User: The target is a UbiC transcription regulator-associated domain-containing protein from Devosia.

Target sequence: MPSFKIIDLRSGIIEPEVHTEARSPEMAAEQALGLKLVRAGNPRNLVCRVYWQEATNTNMVRLYSKSEHPR

Starting nanobody, numbered sequentially like the target: QVQLVETGGGLVQAGGSLRLSCAASGNIRNIYVMGWYRQAPGKQRELVAAIYRAGITVYADSVQGRFTISRDNAKNAVYLQMNSLTPEDTAVYFCNARQNDPYNPARVYDYWGQGTQVTVSS

Modelled complex:
Amino acid sequence: MPSFKIIDLRSGIIEPEVHTEARSPEMAAEQALGLKLVRAGNPRNLVCRVYWQEATNTNMVRLYSKSEHPR
Amino acid sequence: QVQLVETGGGLVQAGGSLRLSCAASGNIRNIYVMGWYRQAPGKQRELVAAIYRAGITVYADSVQGRFTISRDNAKNAVYLQMNSLTPEDTAVYFCNARQNDPYNPARVYDYWGQGTQVTVSS
Repeated sequence: MPSFKIIDLRSGIIEPEVHTEARSPEMAAEQALGLKLVRAGNPRNLVCRVYWQEATNTNMVRLYSKSEHPR
Repeated sequence: QVQLVETGGGLVQAGGSLRLSCAASGNIRNIYVMGWYRQAPGKQRELVAAIYRAGITVYADSVQGRFTISRDNAKNAVYLQMNSLTPEDTAVYFCNARQNDPYNPARVYDYWGQGTQVTVSS
């Protein structure tokens, strides 16, 4: 299982680094934040960045909330 | 709204132990992390320990191996077992909870307890 680092971008408080093993960055974020997130979206819906290592390379994805129609 | 009530602080000799408790009440749905921060006089508030709903735990380096955070989901409570206390652990300890907005998941709400004093004498 790959290890992921999740950075929650929604808070102004210094957030602890969260590390968890998961099958994908989306699953890692769901384990940490309790949200089902997607890789594409409006900047206002940006929730977190997820990092993982492959050999010497650091990979990163941005994950967004999915919201069809805000109330 | 979420209310957080801390208990368990007090005065203890160096090398001793204390157990802090924090109970959450009110609209507690979508809380995804609870934890403890501390603030000593003249210093910035710092993370001590946090526990996520999936059971992931995080500790500050300064408390790793001495403090243990745990959770009771039935009581919506978290506990901090503090062992091998030193005077450098003296601070006000605050319970924190963070909650996802169910209608706009890009938003979070932060809740804080009033704080409980921990004093470790030499």

Reply: Every structure and effect here is a prediction, with no binding measurements behind it.

User: What does p.Tyr32Ile/p.Tyr103Phe do to the nanobody?

Reply: Predicted binding is reduced against the starting design, which stays the reference. In CDR1, Ile32 keeps tyrosine's packing against target Leu33 but has no hydroxyl to hydrogen-bond with target Asp8 and Arg10. In CDR3, Phe103 leaves target Arg71 and only grazes His69. Either replacement could be responsible.

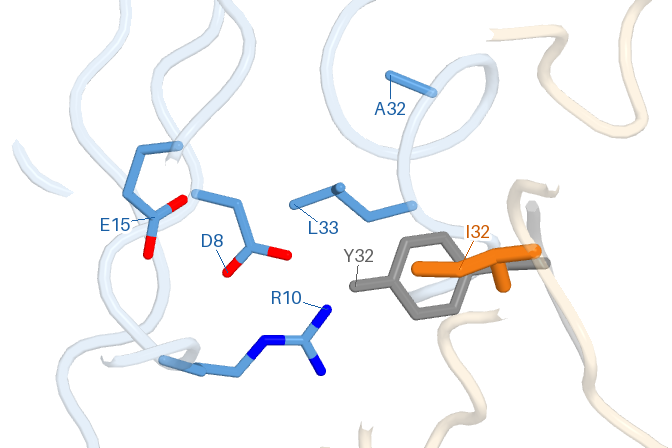
The p.Tyr32Ile site, old side chain gray and new orange, with target Asp8, Arg10 and Leu33 in blue. Here and below, any dashes link polar atoms that lie close in one sampled model; the text follows the consensus of the predictions, so the two can differ.

User: And p.Tyr52Asp?

Reply: Computed binding goes down sharply, with no reliable pose. Tyr52 in CDR2 rests against target Val18 and Ala32, a nonpolar patch that probably suits a ring better than a short, charged side chain.

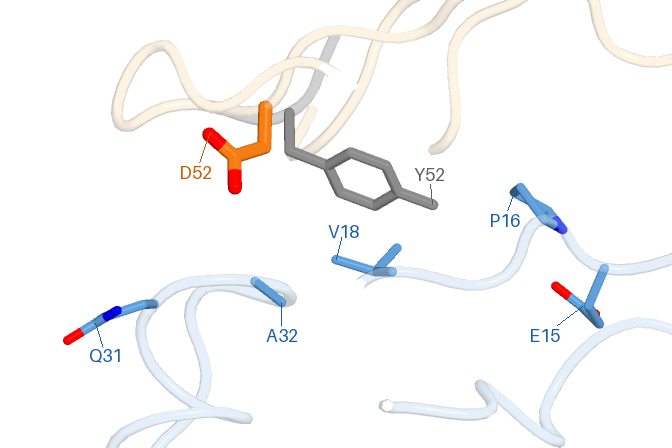
The p.Tyr52Asp site with target Val18 and Ala32.

User: What about p.Tyr32Leu/p.Asn100Arg/p.Tyr103Pro?

Reply: This mutant scores far below the reference. Asn100 in CDR3 ordinarily hydrogen-bonds to target Arg10 and the Leu33 backbone. Arginine might repel target Arg10, while Leu32 cannot hydrogen-bond to it as tyrosine does, but the complex is too uncertain to show the new contacts.

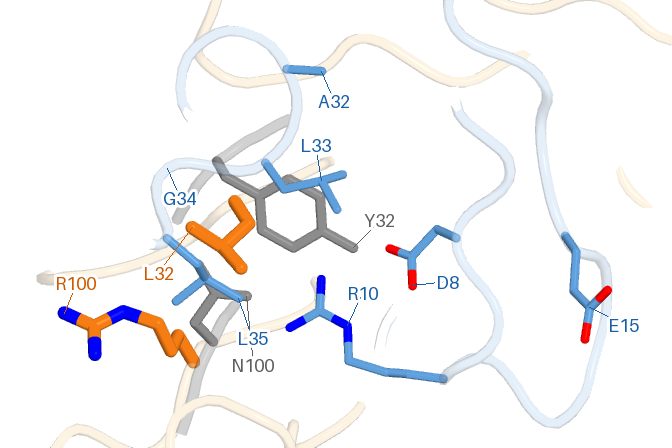
Replacements p.Tyr32Leu/p.Asn100Arg with target Asp8, Arg10 and Leu33.

User: How does p.Asn100Gln/p.Ala106Val fare?

Reply: Predicted affinity rises, and this becomes the reference. Gln100 preserves asparagine's hydrogen bonds and its packing against target Leu35, while Val106, like alanine, touches target Asn45. Elsewhere, binder Tyr52 gains contact with target Pro16 and Leu33, and binder Arg53 forms a backbone hydrogen bond with target Ala32. The fit may be closer overall, though neither replacement can be credited alone.

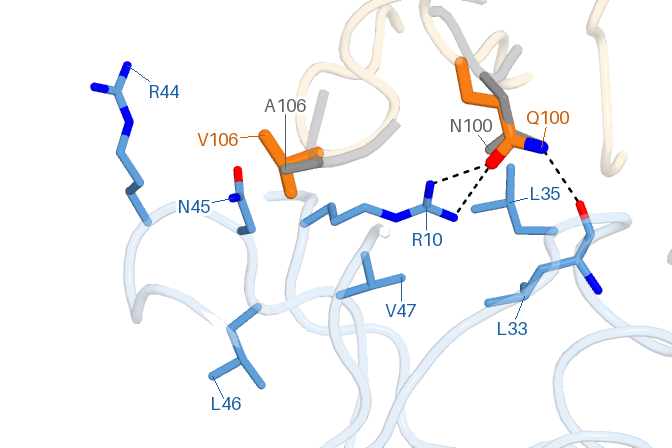
Replacements p.Asn100Gln/p.Ala106Val with target Arg10, Leu33 and Asn45.

User: What happens with p.Tyr103Ile/p.Pro105Phe/p.Asp110Leu?

Reply: There is a large predicted loss. Ile103 gives up target Arg71, and Phe105 keeps proline's contacts with target Arg10 and Leu35 but loses Ser65. Leu110 lies more firmly against target Ser11 and Ile13 than aspartate does. Phenylalanine may fit poorly, but these CDR3 replacements cannot be separated.

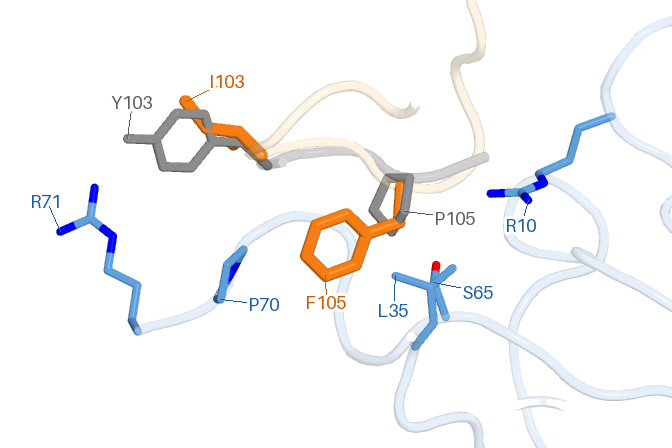
Replacements p.Tyr103Ile/p.Pro105Phe with target Leu35, Ser65 and Arg71.

User: And p.Pro105Ala/p.Val108Phe?

Reply: Predicted binding is greatly reduced, and no dependable complex emerges. In the reference, Pro105 sits against target Leu35 and Ser65, and Val108 against target Arg10 and Ser11. Shrinking one and enlarging the other may unseat CDR3.

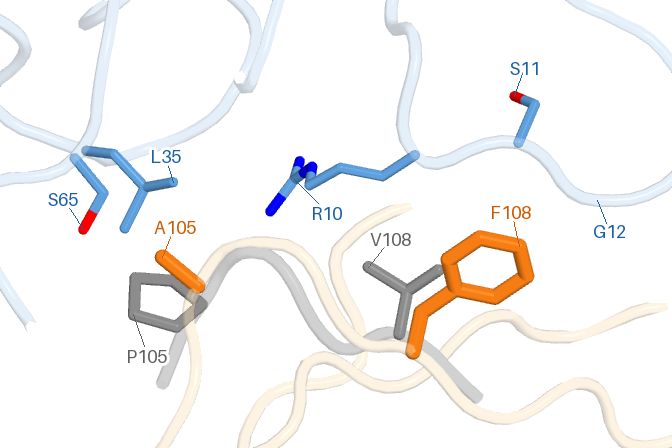
Replacements p.Pro105Ala/p.Val108Phe with target Arg10, Ser11 and Leu35.

User: What does p.Tyr32Leu do alone?

Reply: Predicted affinity falls steeply. Leucine still touches target Leu33 but loses the hydrogen bonds to Asp8 and Arg10, and binder Tyr52 also loses packing. Hydrophobic contact alone seems a poor substitute for tyrosine's ring and hydroxyl.

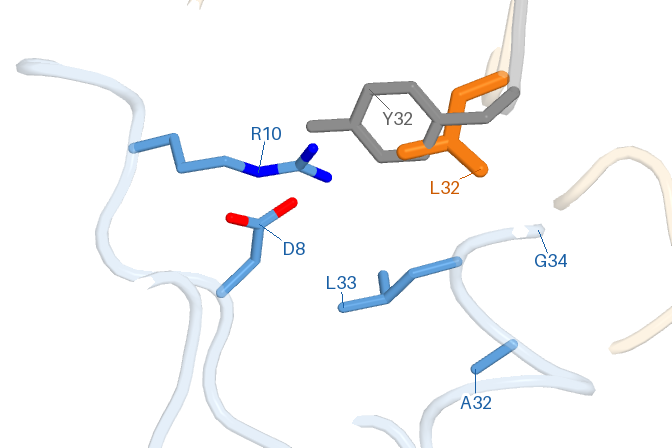
The p.Tyr32Leu site with target Asp8, Arg10 and Leu33.

User: What about p.Val58Lys?

Reply: Computed binding goes up, making this the reference. In CDR2, valine packs against target Pro16 and Val18. Lysine instead forms a salt bridge with target Glu15 and hydrogen-bonds to the backbone of Glu15 and Glu17. Its long, positive side chain appears to suit this acidic stretch, outweighing the lost packing.

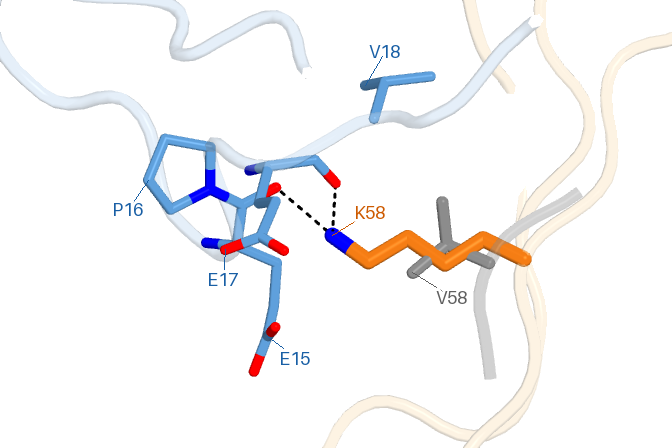
The p.Val58Lys site with target Glu15, Pro16 and Glu17.

User: How does p.Arg53Pro/p.Gly55Asn/p.Val106Gln compare?

Reply: It scores above the reference and takes its place. Position 106 trades packing against target Asn45 for hydrogen bonds from glutamine's amide to the target backbone at Arg44 and Leu46. In CDR2, Pro53 keeps arginine's contact with target Gly34 and also packs against Ala32, while position 55 makes no lasting contact before or after. Binder Asn104 gains a hydrogen bond to target His69. Which replacement matters most is unresolved.

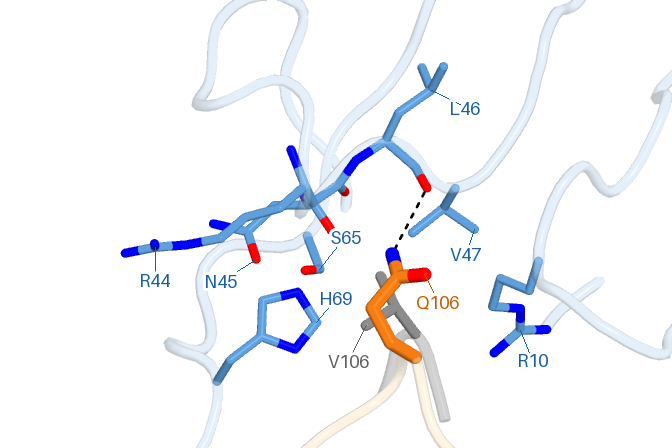
The p.Val106Gln site with target Arg44, Asn45 and Leu46.

User: And p.Lys58His/p.Gln100Asp?

Reply: The predicted loss is large, with no trustworthy pose. Histidine is shorter than lysine and mostly neutral, so it probably forfeits the salt bridge to target Glu15. Aspartate's side chain, unlike glutamine's, cannot donate a hydrogen bond to the target Leu33 backbone.

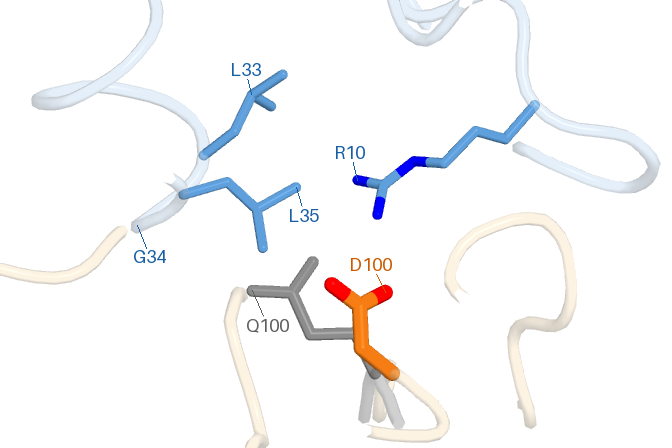
Replacement p.Gln100Asp, laid onto the reference pose, with target Arg10 and Leu33.

User: What comes of p.Lys58Val/p.Asn104Val/p.Gln106Asp?

Reply: Computed binding goes far down. Val58 returns to target Pro16 and Val18 without the salt bridge, Val104 only brushes target His69, and Asp106 touches target Asn45 instead of bonding to the neighboring backbone. Losing lysine probably contributes, given its earlier effect alone.

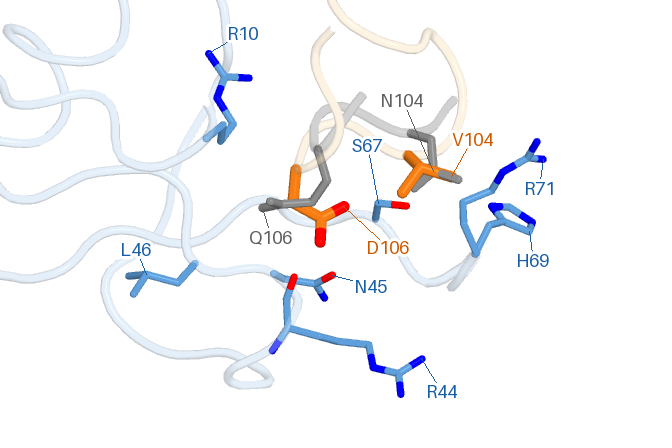
Replacements p.Asn104Val/p.Gln106Asp with target Arg44, Asn45, Leu46 and His69.

User: What about p.Tyr52His/p.Ile56Leu/p.Pro105Leu?

Reply: This mutant scores far below the reference. His52 keeps target Val18 and adds a hydrogen bond to the Ala32 backbone, and Leu56 retains isoleucine's packing against target Thr20, Gln31 and Ala32. Leu105 loses target Ser65 and Ser67, which may matter, but the contacts do not clearly explain so large a drop.

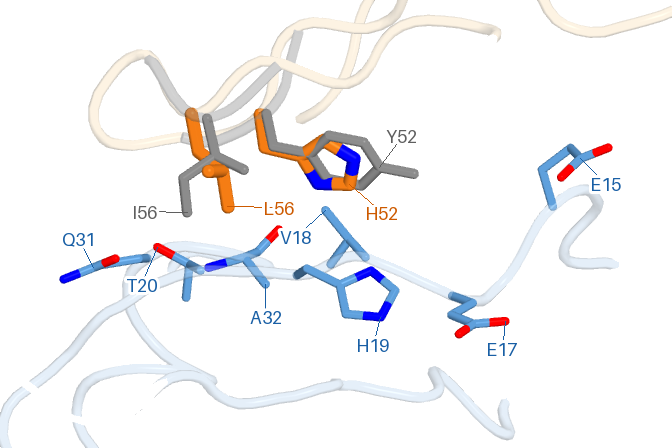
Replacements p.Tyr52His/p.Ile56Leu with target Val18, Thr20 and Ala32.

User: And p.Tyr103Asn?

Reply: Predicted binding is essentially unchanged, so the reference stays. Tyr103 by now only skims target Ser67 and Glu68, and asparagine makes no lasting contact. The bond from binder Asn104 to target His69 also disappears, suggesting that it contributes little.

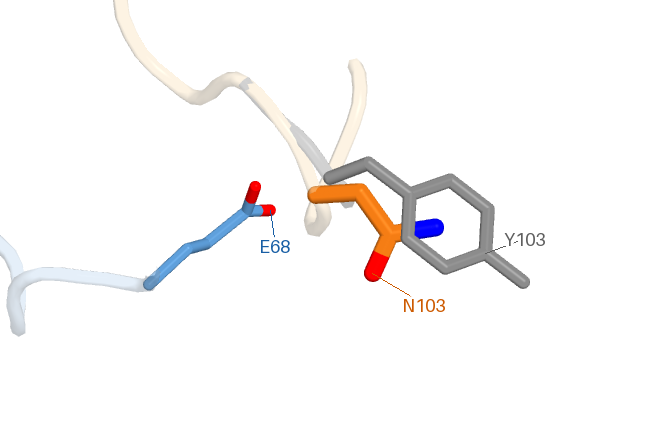
The p.Tyr103Asn site with target Glu68.

User: What does p.Tyr52Asp do in this reference?

Reply: Predicted affinity again falls sharply, without a reliable pose. Tyr52 now packs only against target Val18, yet a carboxylate still seems ill suited here, perhaps also because target Glu15 and Glu17 are nearby.

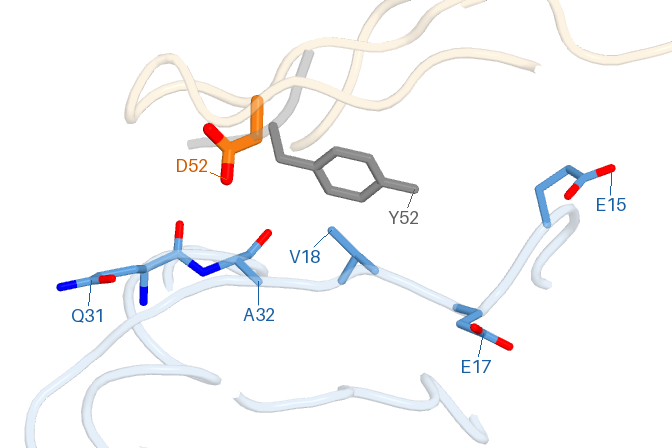
Replacement p.Tyr52Asp, laid onto the reference pose, with target Glu15, Glu17 and Val18.

User: How about p.Pro105Ile/p.Gln106Glu?

Reply: It scores about level with the reference and is not kept. Ile105 preserves the backbone hydrogen bond to target Arg10 and the packing against Leu35 and Ser65, exchanging target Ser67 for Val47. Glu106 loses glutamine's bonds to the target backbone. Either those are dispensable or isoleucine compensates.

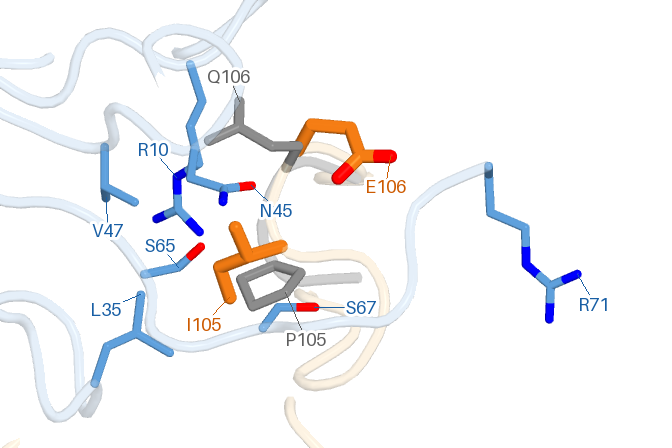
Replacements p.Pro105Ile/p.Gln106Glu with target Arg10, Leu35, Val47 and Ser65.

User: And p.Tyr52Phe?

Reply: Computed binding holds about steady, and the reference keeps tyrosine. Phenylalanine covers target Val18 too, suggesting that the ring matters here and the hydroxyl adds little.

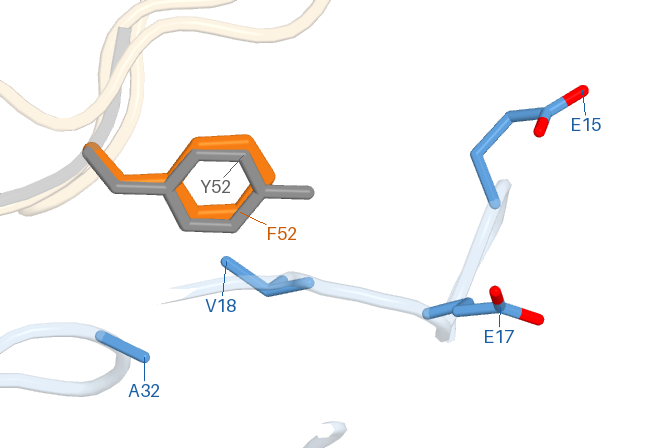
The p.Tyr52Phe site with target Val18 and Ala32.

User: What happens with p.Arg98Leu/p.Gln106Tyr/p.Arg107Tyr?

Reply: Predicted binding is strongly reduced. Leu98 in CDR3 loses arginine's packing against target Ile13 and its hydrogen bond to the Ile14 backbone. Tyr106 swaps its position's hydrogen bonds for packing against target Leu35, Leu37 and Ser65, and Tyr107 reaches target Pro70, where arginine has no stable contact. The added packing apparently cannot offset the losses.

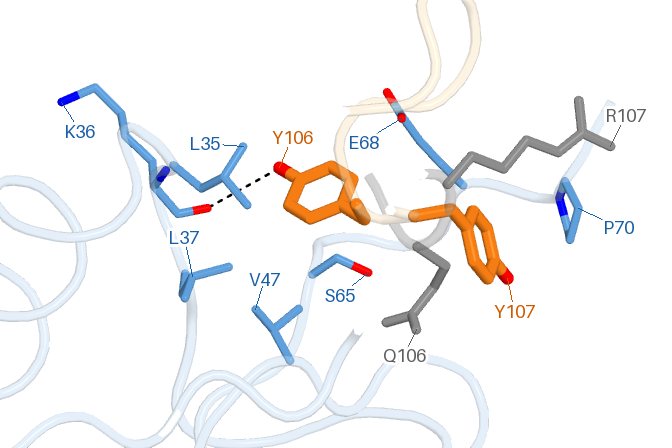
Replacements p.Gln106Tyr/p.Arg107Tyr with target Leu35, Leu37, Ser65 and Pro70.

User: What about p.Tyr103Thr?

Reply: Predicted affinity is about the same, and the reference stands. Threonine drops tyrosine's glancing contacts with target Ser67 and Glu68, again suggesting a peripheral position.

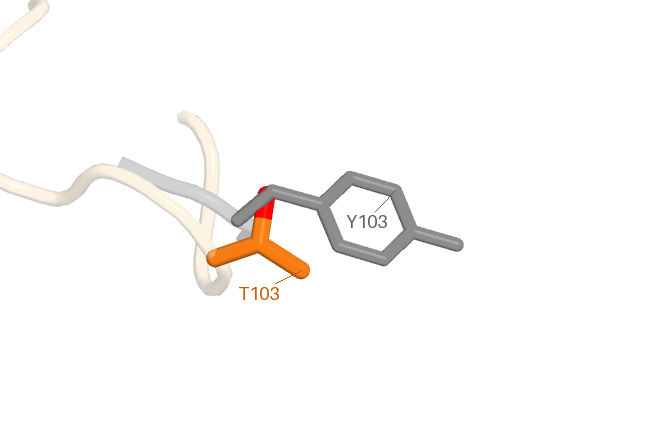
The p.Tyr103Thr site, with no target residue close enough to draw.

User: Which design is best overall?

Reply: The one carrying p.Arg53Pro/p.Gly55Asn/p.Val58Lys/p.Asn100Gln/p.Ala106Gln scores far above the start, with a confidently predicted interface.

Its sequence is: QVQLVETGGGLVQAGGSLRLSCAASGNIRNIYVMGWYRQAPGKQRELVAAIYPANITKYADSVQGRFTISRDNAKNAVYLQMNSLTPEDTAVYFCNARQQDPYNPQRVYDYWGQGTQVTVSS

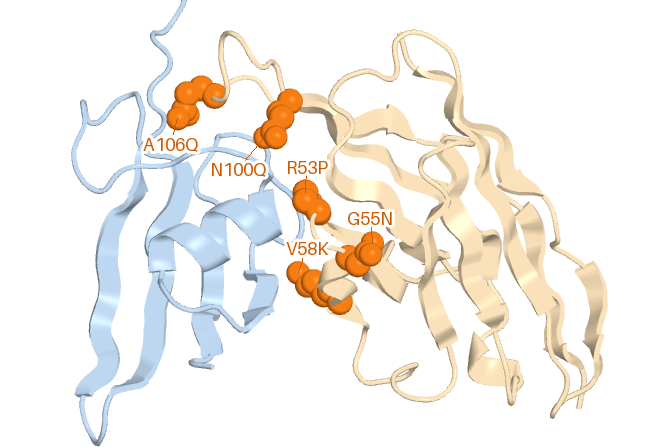
The whole final complex, target pale blue and binder pale orange, with side chains that differ from the start as orange spheres.

User: What does this target want from a binder?

Reply: The predictions most clearly favor binder Tyr32 for bonding to target Arg10, tyrosine or phenylalanine at 52 over target Val18, and Lys58 beside target Glu15. Combined replacements give less direct support for Arg98 against the target Ile14 backbone, an amide at 100 between target Arg10 and Leu33, and proline or possibly isoleucine at 105 against target Leu35 and Ser65. Binder Gln106 reaches the target backbone but may not be essential, and position 103 accepts small polar side chains.

The predictions disfavor aspartate at 52 and aliphatic side chains at 32. Mutants with alanine, leucine or phenylalanine at 105, or a charge at 100, also score poorly, though always alongside other replacements.